The target is acyl carrier protein from Bacillus.

Target sequence: MEDSLSKAVLDIISSFDGVNIGSEQVDFNKQLINYGVDSITFIKIIVKIENEFKIEIDDSVLNQNSLSTIQNIVKYLKNNVHEGRI

Starting binder: SRRRRRRRRRNLSREEENEIIHEILMEFLDRLEEEGFPEDEGIIDRVHEEILRRVEREYGLERAVRRLEKYYRLLHSMYREERRRRRRRRRR

Computed backbone of the complex, before any changes:
């Protein structure tokens, strides 16, 4: 929850004006739609993640059901972002 | 026949291309939001064509075209899913 990857994802998501993450303990299992992430904002988040982490997220995963929570996004990134190992 | 490169405007590093692509994609999405997505699926087609024409004219960057096409298709898919969900709610 406190690793650098989780922090980077939170920073990206909270950078969007319509998103209500709040300043207290963040629930990584809460649906993104419940933080105010609509379809356009969801895609903006994905685009920003792809740019930040230098990856391309596969079309089969790009949907609000598969990447519907902060935890799902972080888990995907942990499995797919290389730091010189891939 | 599209290999007529006269100017050095297009001698971009990989990282410079990434930055341009990011800006193009964000512009595409911002335009959709401003023009009233998701009320009309046709907005996706119109904005996509306008951005694509500009990308091809100003950059000729095939990576940008491919990335733009990816998100263009995703937006259509998400729009259709959202419309199906709304129709089911209204019938109930």
């Amino acid at each position: 929850m406190e690793d650098s990857l989780s922090k980077a994802v939170l920073d990206i998501i909270s950078s969007f004006d319509g998103v209500n993450i709040g300043s207290e303990q963040v629930d990584f299992n809460k649906q993104l739609i419940n933080y105010g992430v609509d379809s356009i904002t969801f895609i903006k988040i994905i685009v920003k993640i792809e740019n930040e982490f230098k990856i391309e997220i596969d079309d089969s995963v790009l949907n609000q059901n598969s990447l519907s929570t902060i935890q799902n996004i972080v888990k995907y990134l942990k499995n797919n972002v290389h730091e010189g190992r891939i | 026949s599209r290999r007529r490169r006269r100017r050095r405007r297009r001698n971009l590093s990989r990282e410079e291309e990434n930055e341009i692509i990011h800006e193009i994609l964000m512009e595409f999405l911002d335009r959709l939001e401003e023009e009233g997505f998701p009320e009309d699926e046709g907005i996706i087609d119109r904005v996509h064509e306008e951005i694509l024409r500009r990308v091809e004219r100003e950059y000729g960057l095939e990576r940008a075209v491919r990335r733009l096409e990816k998100y263009y298709r995703l937006l259509h898919s998400m729009y259709r899913e959202e419309r199906r969900r709304r129709r089911r709610r209204r019938r109930r």

All structures and changes in binding described here were predicted by computer, and none was measured.

After D30->E/F37->V/R85->H, the binder was predicted to hold the target about as tightly as the starting design, which remained the incumbent, the best design so far. Binder position 30 lost its salt bridge to target K44, while the smaller V37 still rested on target I40. Position 85 had no lasting contact in either form. New contacts, from binder R63 to target E56 and binder Y79 to target S39, may have offset the lost bridge.

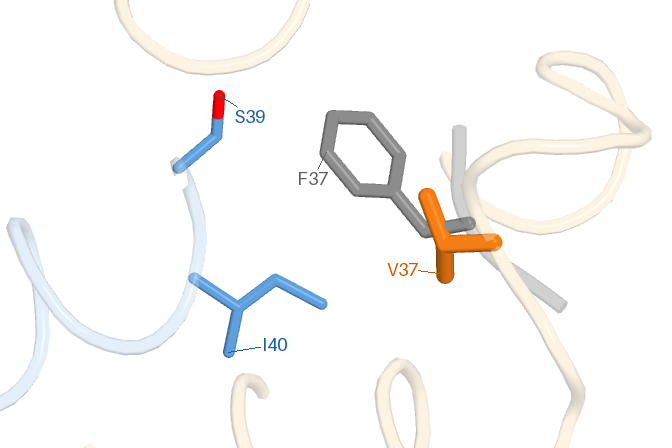
F37->V beside target S39 and I40, with the old side chain in gray, the new one in orange and target residues in blue. Here and below, any dashes link polar atoms that lie close in one sampled model; a bond that most other predictions lack is treated as absent in the text.

M26->L/L32->M/K70->H amounted to a large downgrade in predicted binding. L26 kept target V47 but lost K44, and M32 hardly reached target I40. H70 lay against target D59 and L62 without the lysine's salt bridge to E50 or its hydrogen bond to the I57 backbone. Binder Y71 also slipped off target I43 and I46, so the damage may have been cumulative.

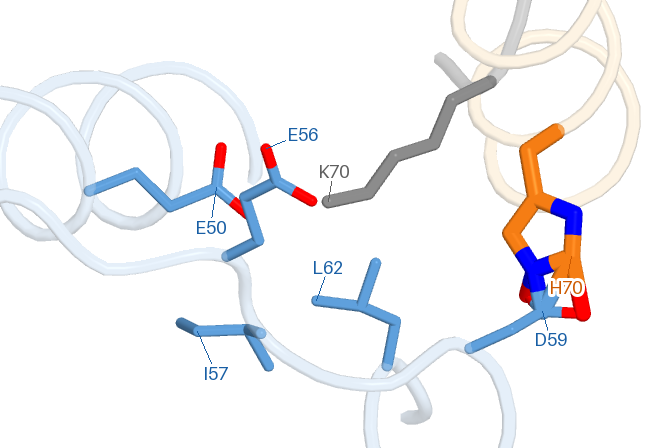
K70->H with target E50, E56, I57, D59 and L62.

The next change was L12->M/R53->A, and the modelled hold was neither tighter nor looser. Neither binder position, one in a loop and one in helix 2, had steady contact with the target before or after.

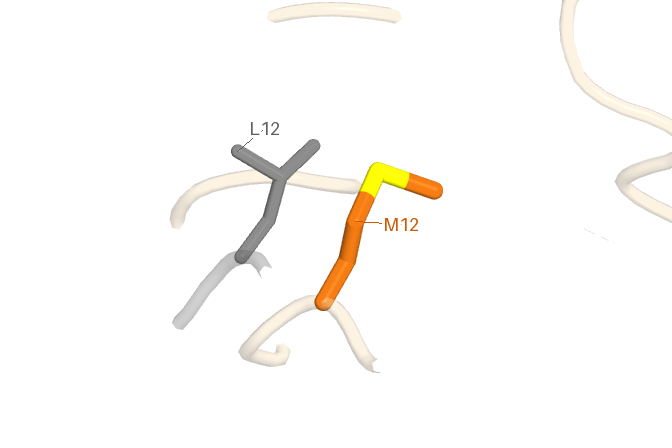
L12->M, with no target residue near enough to draw.

The predicted affinity conferred by N18->D/E81->R exceeded the incumbent's, and this variant took its place. D18, in helix 1, only grazed target N51 and K54, as the asparagine had, while R81, in helix 3, newly brushed target N63. Such faint contacts explain little, though an acid near K54 and one less acid facing an acidic target could both have helped.

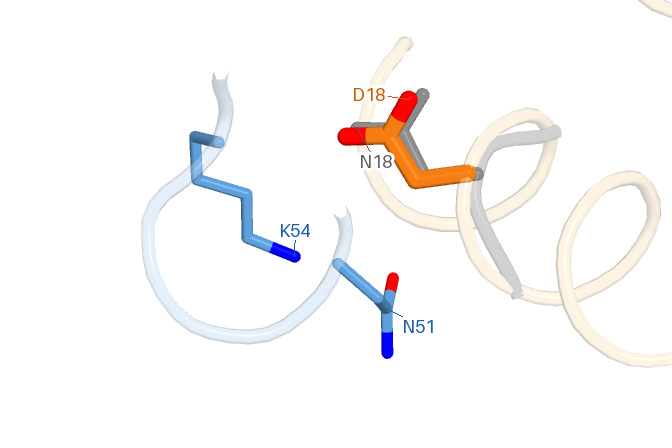
N18->D with target N51 and K54.

With R67->S/K70->Q/Y71->E, computed affinity was lowered relative to the incumbent. These helix 3 replacements removed salt bridges to target E50 and E56. Y71 had covered target I43, I46, V47 and L62 and hydrogen-bonded to E50, whereas E71 met only I43. Trading an aromatic ring for a charge on this hydrophobic patch was plausibly costly.

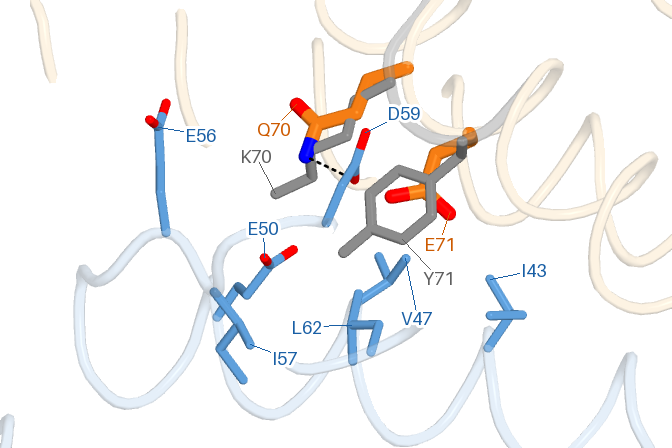
Y71->E/K70->Q with target I43, V47, E50, I57, D59 and L62.

After K70->I/R81->S, the binder held on about as tightly as the incumbent in the model. I70 kept only the contact with target D59, and S81 no longer reached target N63. Binder R67 picked up a hydrogen bond to the target I57 backbone, perhaps standing in for the lysine.

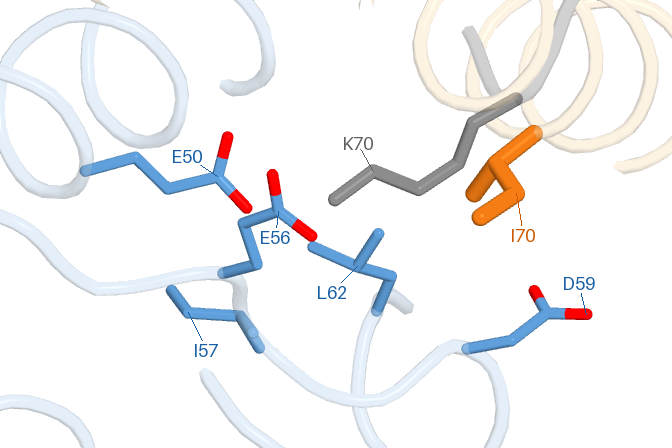
K70->I with target E50, E56, I57, D59 and L62.

L32->V/E33->K/M78->F was neutral for predicted binding. V32 drew back from target I40. K33 stayed on I40, giving up a salt bridge to target K44 but also ending a like-charge approach to target D38, effects that may have cancelled. F78 kept target S39 and I43 and exchanged Q64 for F42.

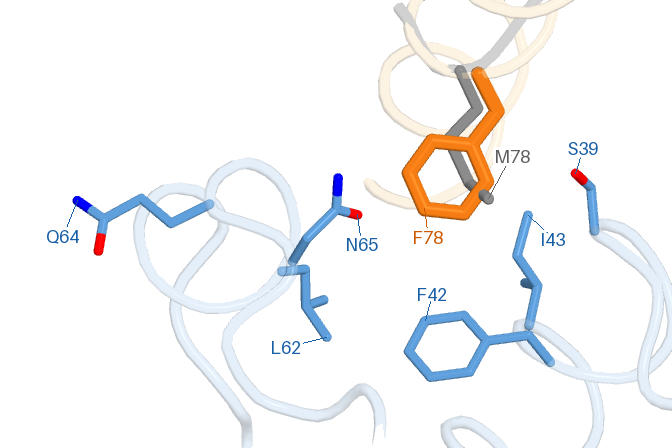
M78->F with target S39, F42, I43 and Q64.

Under H22->I/L29->Y/F37->L, the modelled hold became far looser. Binder H22 had spanned target V47, K48 and N51, but I22 reached only N51, and L37 nearly lost target I40. Y29 retained target I43 and K44 and added I40, though its bulk and hydroxyl may have suited that largely nonpolar spot poorly.

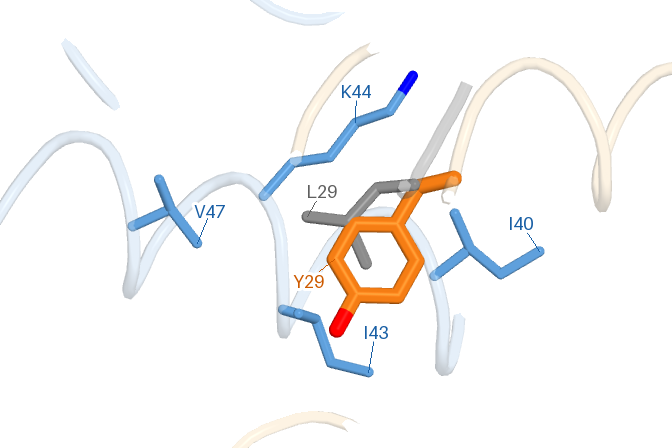
L29->Y with target I40, I43, K44 and V47.

The predicted affinity conferred by L32->F/E33->R trailed the incumbent's by a wide margin. R33 gained a salt bridge to target D38 and a hydrogen bond to T41, but sat near the like-charged K44. Both replaced residues lost their packing on target I40. Since the variant with K33 had kept a hold on I40 and fared no worse, uncovering that side chain seems a likelier cause than charge alone.

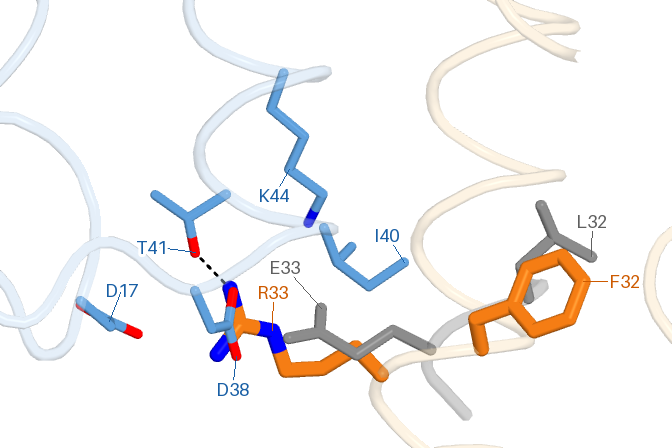
E33->R/L32->F with target D38, I40, T41 and K44.

For L25->I/L32->I/F37->Y, computed affinity was lowered. I25 still met target V47 and Y37 still met target I40, while I32 scarcely touched I40. Valine had been tolerated with the same loss, so the contacts leave this decline largely unexplained.

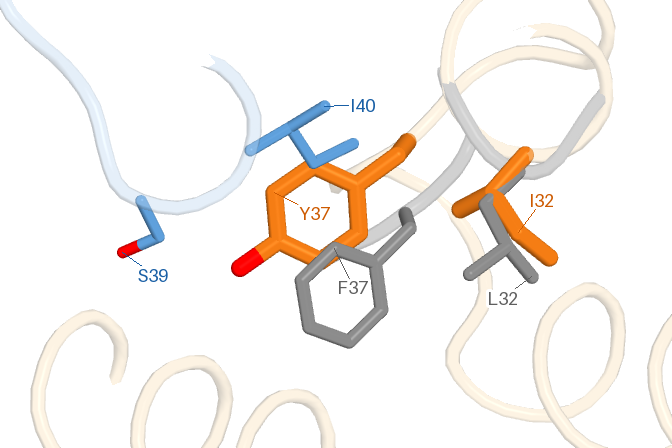
F37->Y/L32->I with target S39 and I40.

After D30->N/F37->W, the binder was expected to grip about as tightly as the incumbent. N30 turned the salt bridge with target K44 into a hydrogen bond, and W37 lay on target I40. The binder's loop evidently had room for a larger ring.

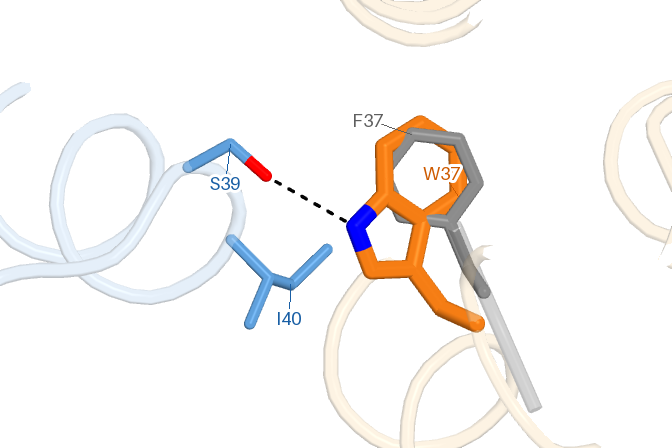
F37->W with target S39 and I40.

D30->S/L74->H counted as neutral for modelled binding. S30 all but lost target K44, again suggesting that this bridge was dispensable. H74 kept the leucine's contacts with target I43 and L62 and added a hydrogen bond to the L62 backbone, which may have paid for its greater polarity.

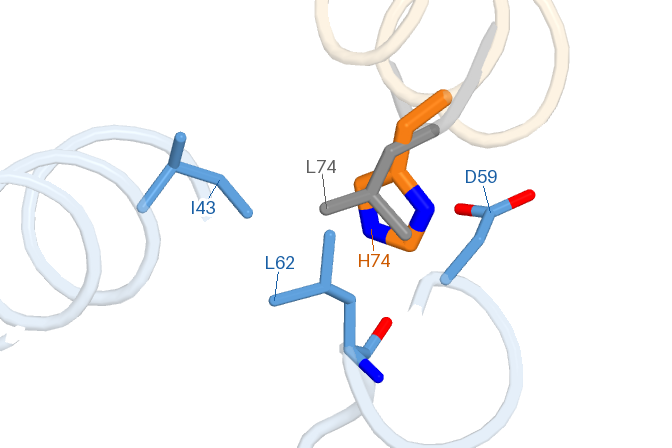
L74->H with target I43, D59 and L62.

The change L25->I/Y71->L left the predicted hold looser. I25 stayed on target V47, but L71 retained only target I43 and could not hydrogen-bond to E50. Hydrophobicity alone seemed a poor substitute for tyrosine's reach and hydroxyl, although I25 may have shared the blame.

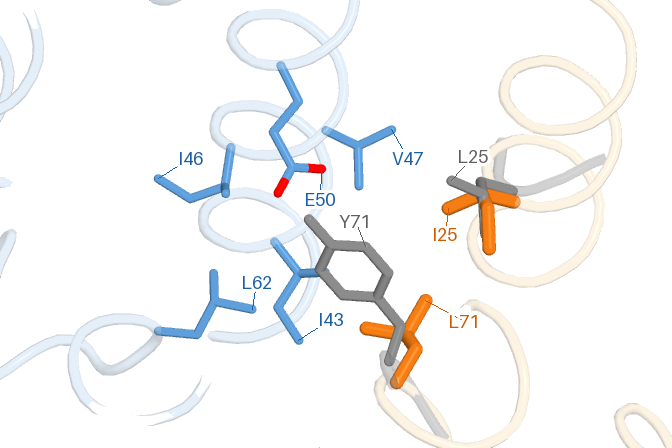
Y71->L/L25->I with target I43, I46, V47, E50 and L62.

The computed affinity conferred by F37->Y/K70->W fell short of the incumbent's. Y37 remained on target I40, and W70 touched only target D59. I70 had been just as limited without penalty, so the accompanying losses may have mattered more: binder H22 left target V47, and binder Y71 left target L62.

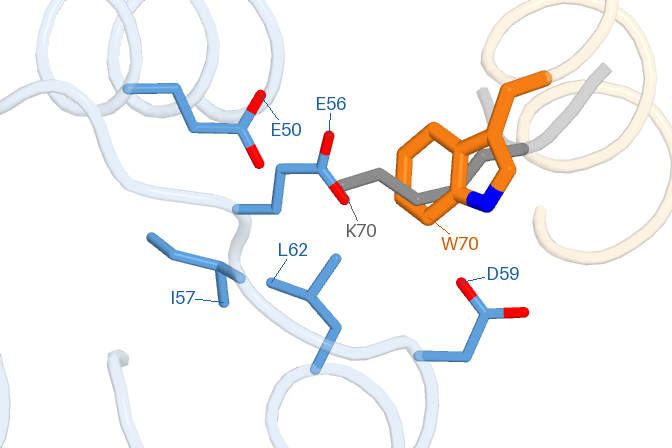
K70->W with target E50, E56, I57, D59 and L62.

With F37->W/K70->E/R85->K, predicted affinity was neither raised nor lowered. W37 covered target I40, and K85 stayed clear of the interface. E70 lost the lysine's bonds and merely skimmed target D59. Tolerance of a charge reversal beside acidic target residues suggested that the K70 bridge contributed little.

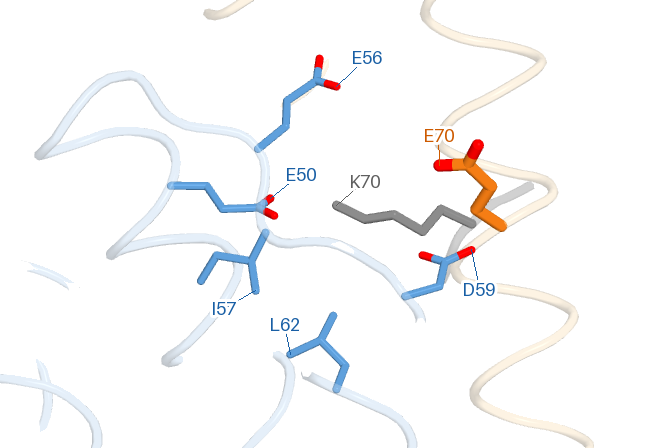
K70->E with target E50, E56, I57, D59 and L62.

After L25->N/E33->P/Y71->Q, the binder was predicted to hold on far more loosely, and it could not be placed reliably on the target. New contacts were therefore unknown. Polar amides had replaced two residues that covered target V47, and proline may have distorted helix 1 near target I40.

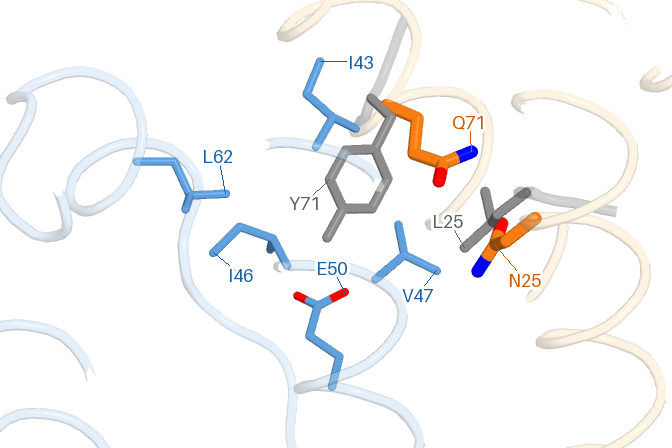
Y71->Q/L25->N with target I43, I46, V47, E50 and L62.

H22->Y/M78->I was an upgrade to predicted binding and became the incumbent. Y22 met the same target residues as histidine, V47, K48 and N51, possibly covering them more fully with its larger ring. I78 kept target I43 while releasing S39 and Q64. Binder M26 also reached target F16, and binder R81 hydrogen-bonded to the target N63 backbone. Neither replacement was tested alone.

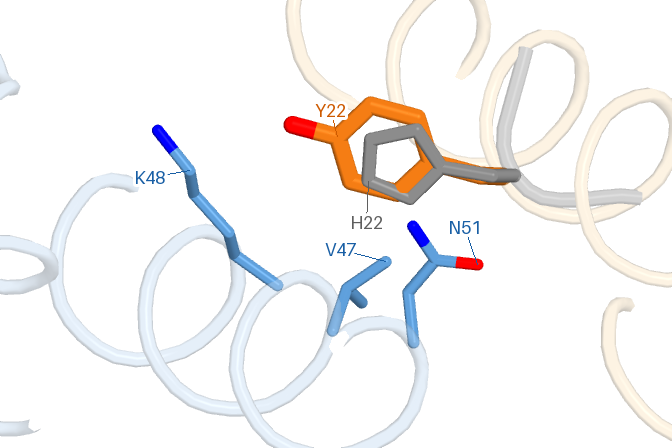
H22->Y with target V47, K48 and N51.

The change L29->F/L74->F made the modelled hold looser. F29 shifted from target I40 toward V47 while keeping I43 and K44. F74 added target F42 to its contacts with I43, L62 and N63, but binder R81 lost its backbone hydrogen bond. Two larger rings around target I43 may have crowded the interface.

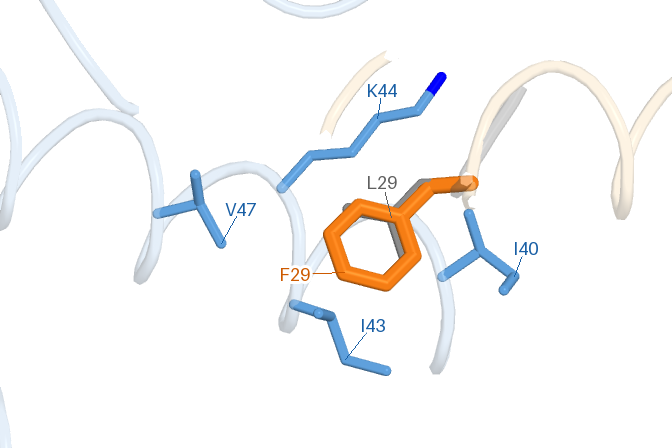
L29->F with target I40, I43, K44 and V47.

The predicted affinity conferred by P38->Q/R67->Q/L75->M surpassed the incumbent's, and all three replacements were kept. Q67 exchanged salt bridges with target E50 and E56 for a hydrogen bond to E50, while still lying against E56. M75 settled onto target I43, which leucine had only grazed, and binder D18 gained a backbone-mediated hydrogen bond to target N51. Binder position 38 stayed out of contact. Fuller coverage of I43 is a plausible, unisolated cause.

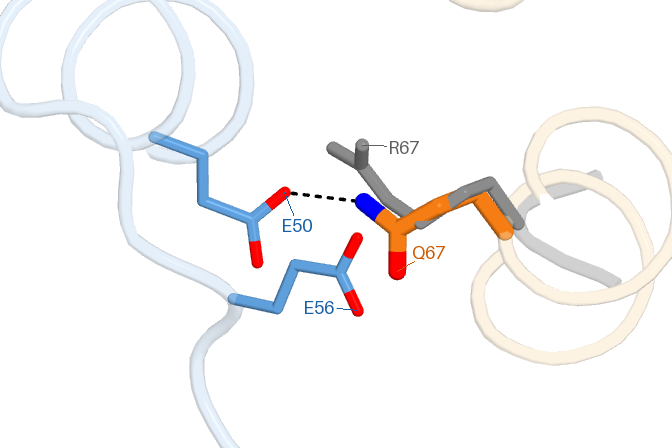
R67->Q with target E50 and E56.

This variant was the best overall, carrying N18->D/H22->Y/P38->Q/R67->Q/L75->M/M78->I/E81->R. Its interface was modelled confidently, and its predicted binding was far stronger than the starting design's.

Final binder: SRRRRRRRRRNLSREEEDEIIYEILMEFLDRLEEEGFQEDEGIIDRVHEEILRRVEREYGLERAVRQLEKYYRLMHSIYRRERRRRRRRRRR

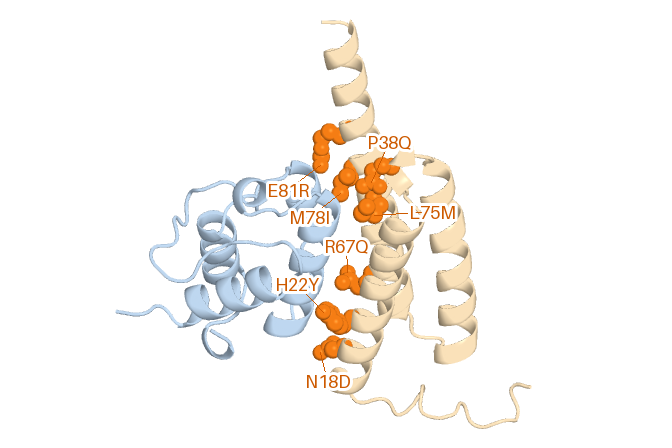
The final complex, with the target in pale blue, the binder in pale orange and side chains that differ from the start as orange spheres.

The predictions favored a binder that covers the target's hydrophobic stripe of I40, I43, I46 and V47, along with nearby L62, using helices 1 and 3. Tyrosine at binder position 71 appeared central, combining broad packing with a hydrogen bond to target E50, and every variant replacing it lost ground. The best design also had tyrosine at 22, against target V47, K48 and N51, leucines at 25, 29 and 74, and flexible or branched nonpolar side chains at 26, 75 and 78. Target I40 was best kept covered, with phenylalanine, tryptophan or valine all tolerated at binder position 37.

Salt bridges at the rim seemed more negotiable: binder positions 30 and 70 could lose theirs, and glutamine served at 67. The predictions argued against aromatic rings at binder position 29, replacing L25, proline within helix 1, and gaining a salt bridge at the expense of packing on I40. Because replacements always came in groups, these preferences remain inferences.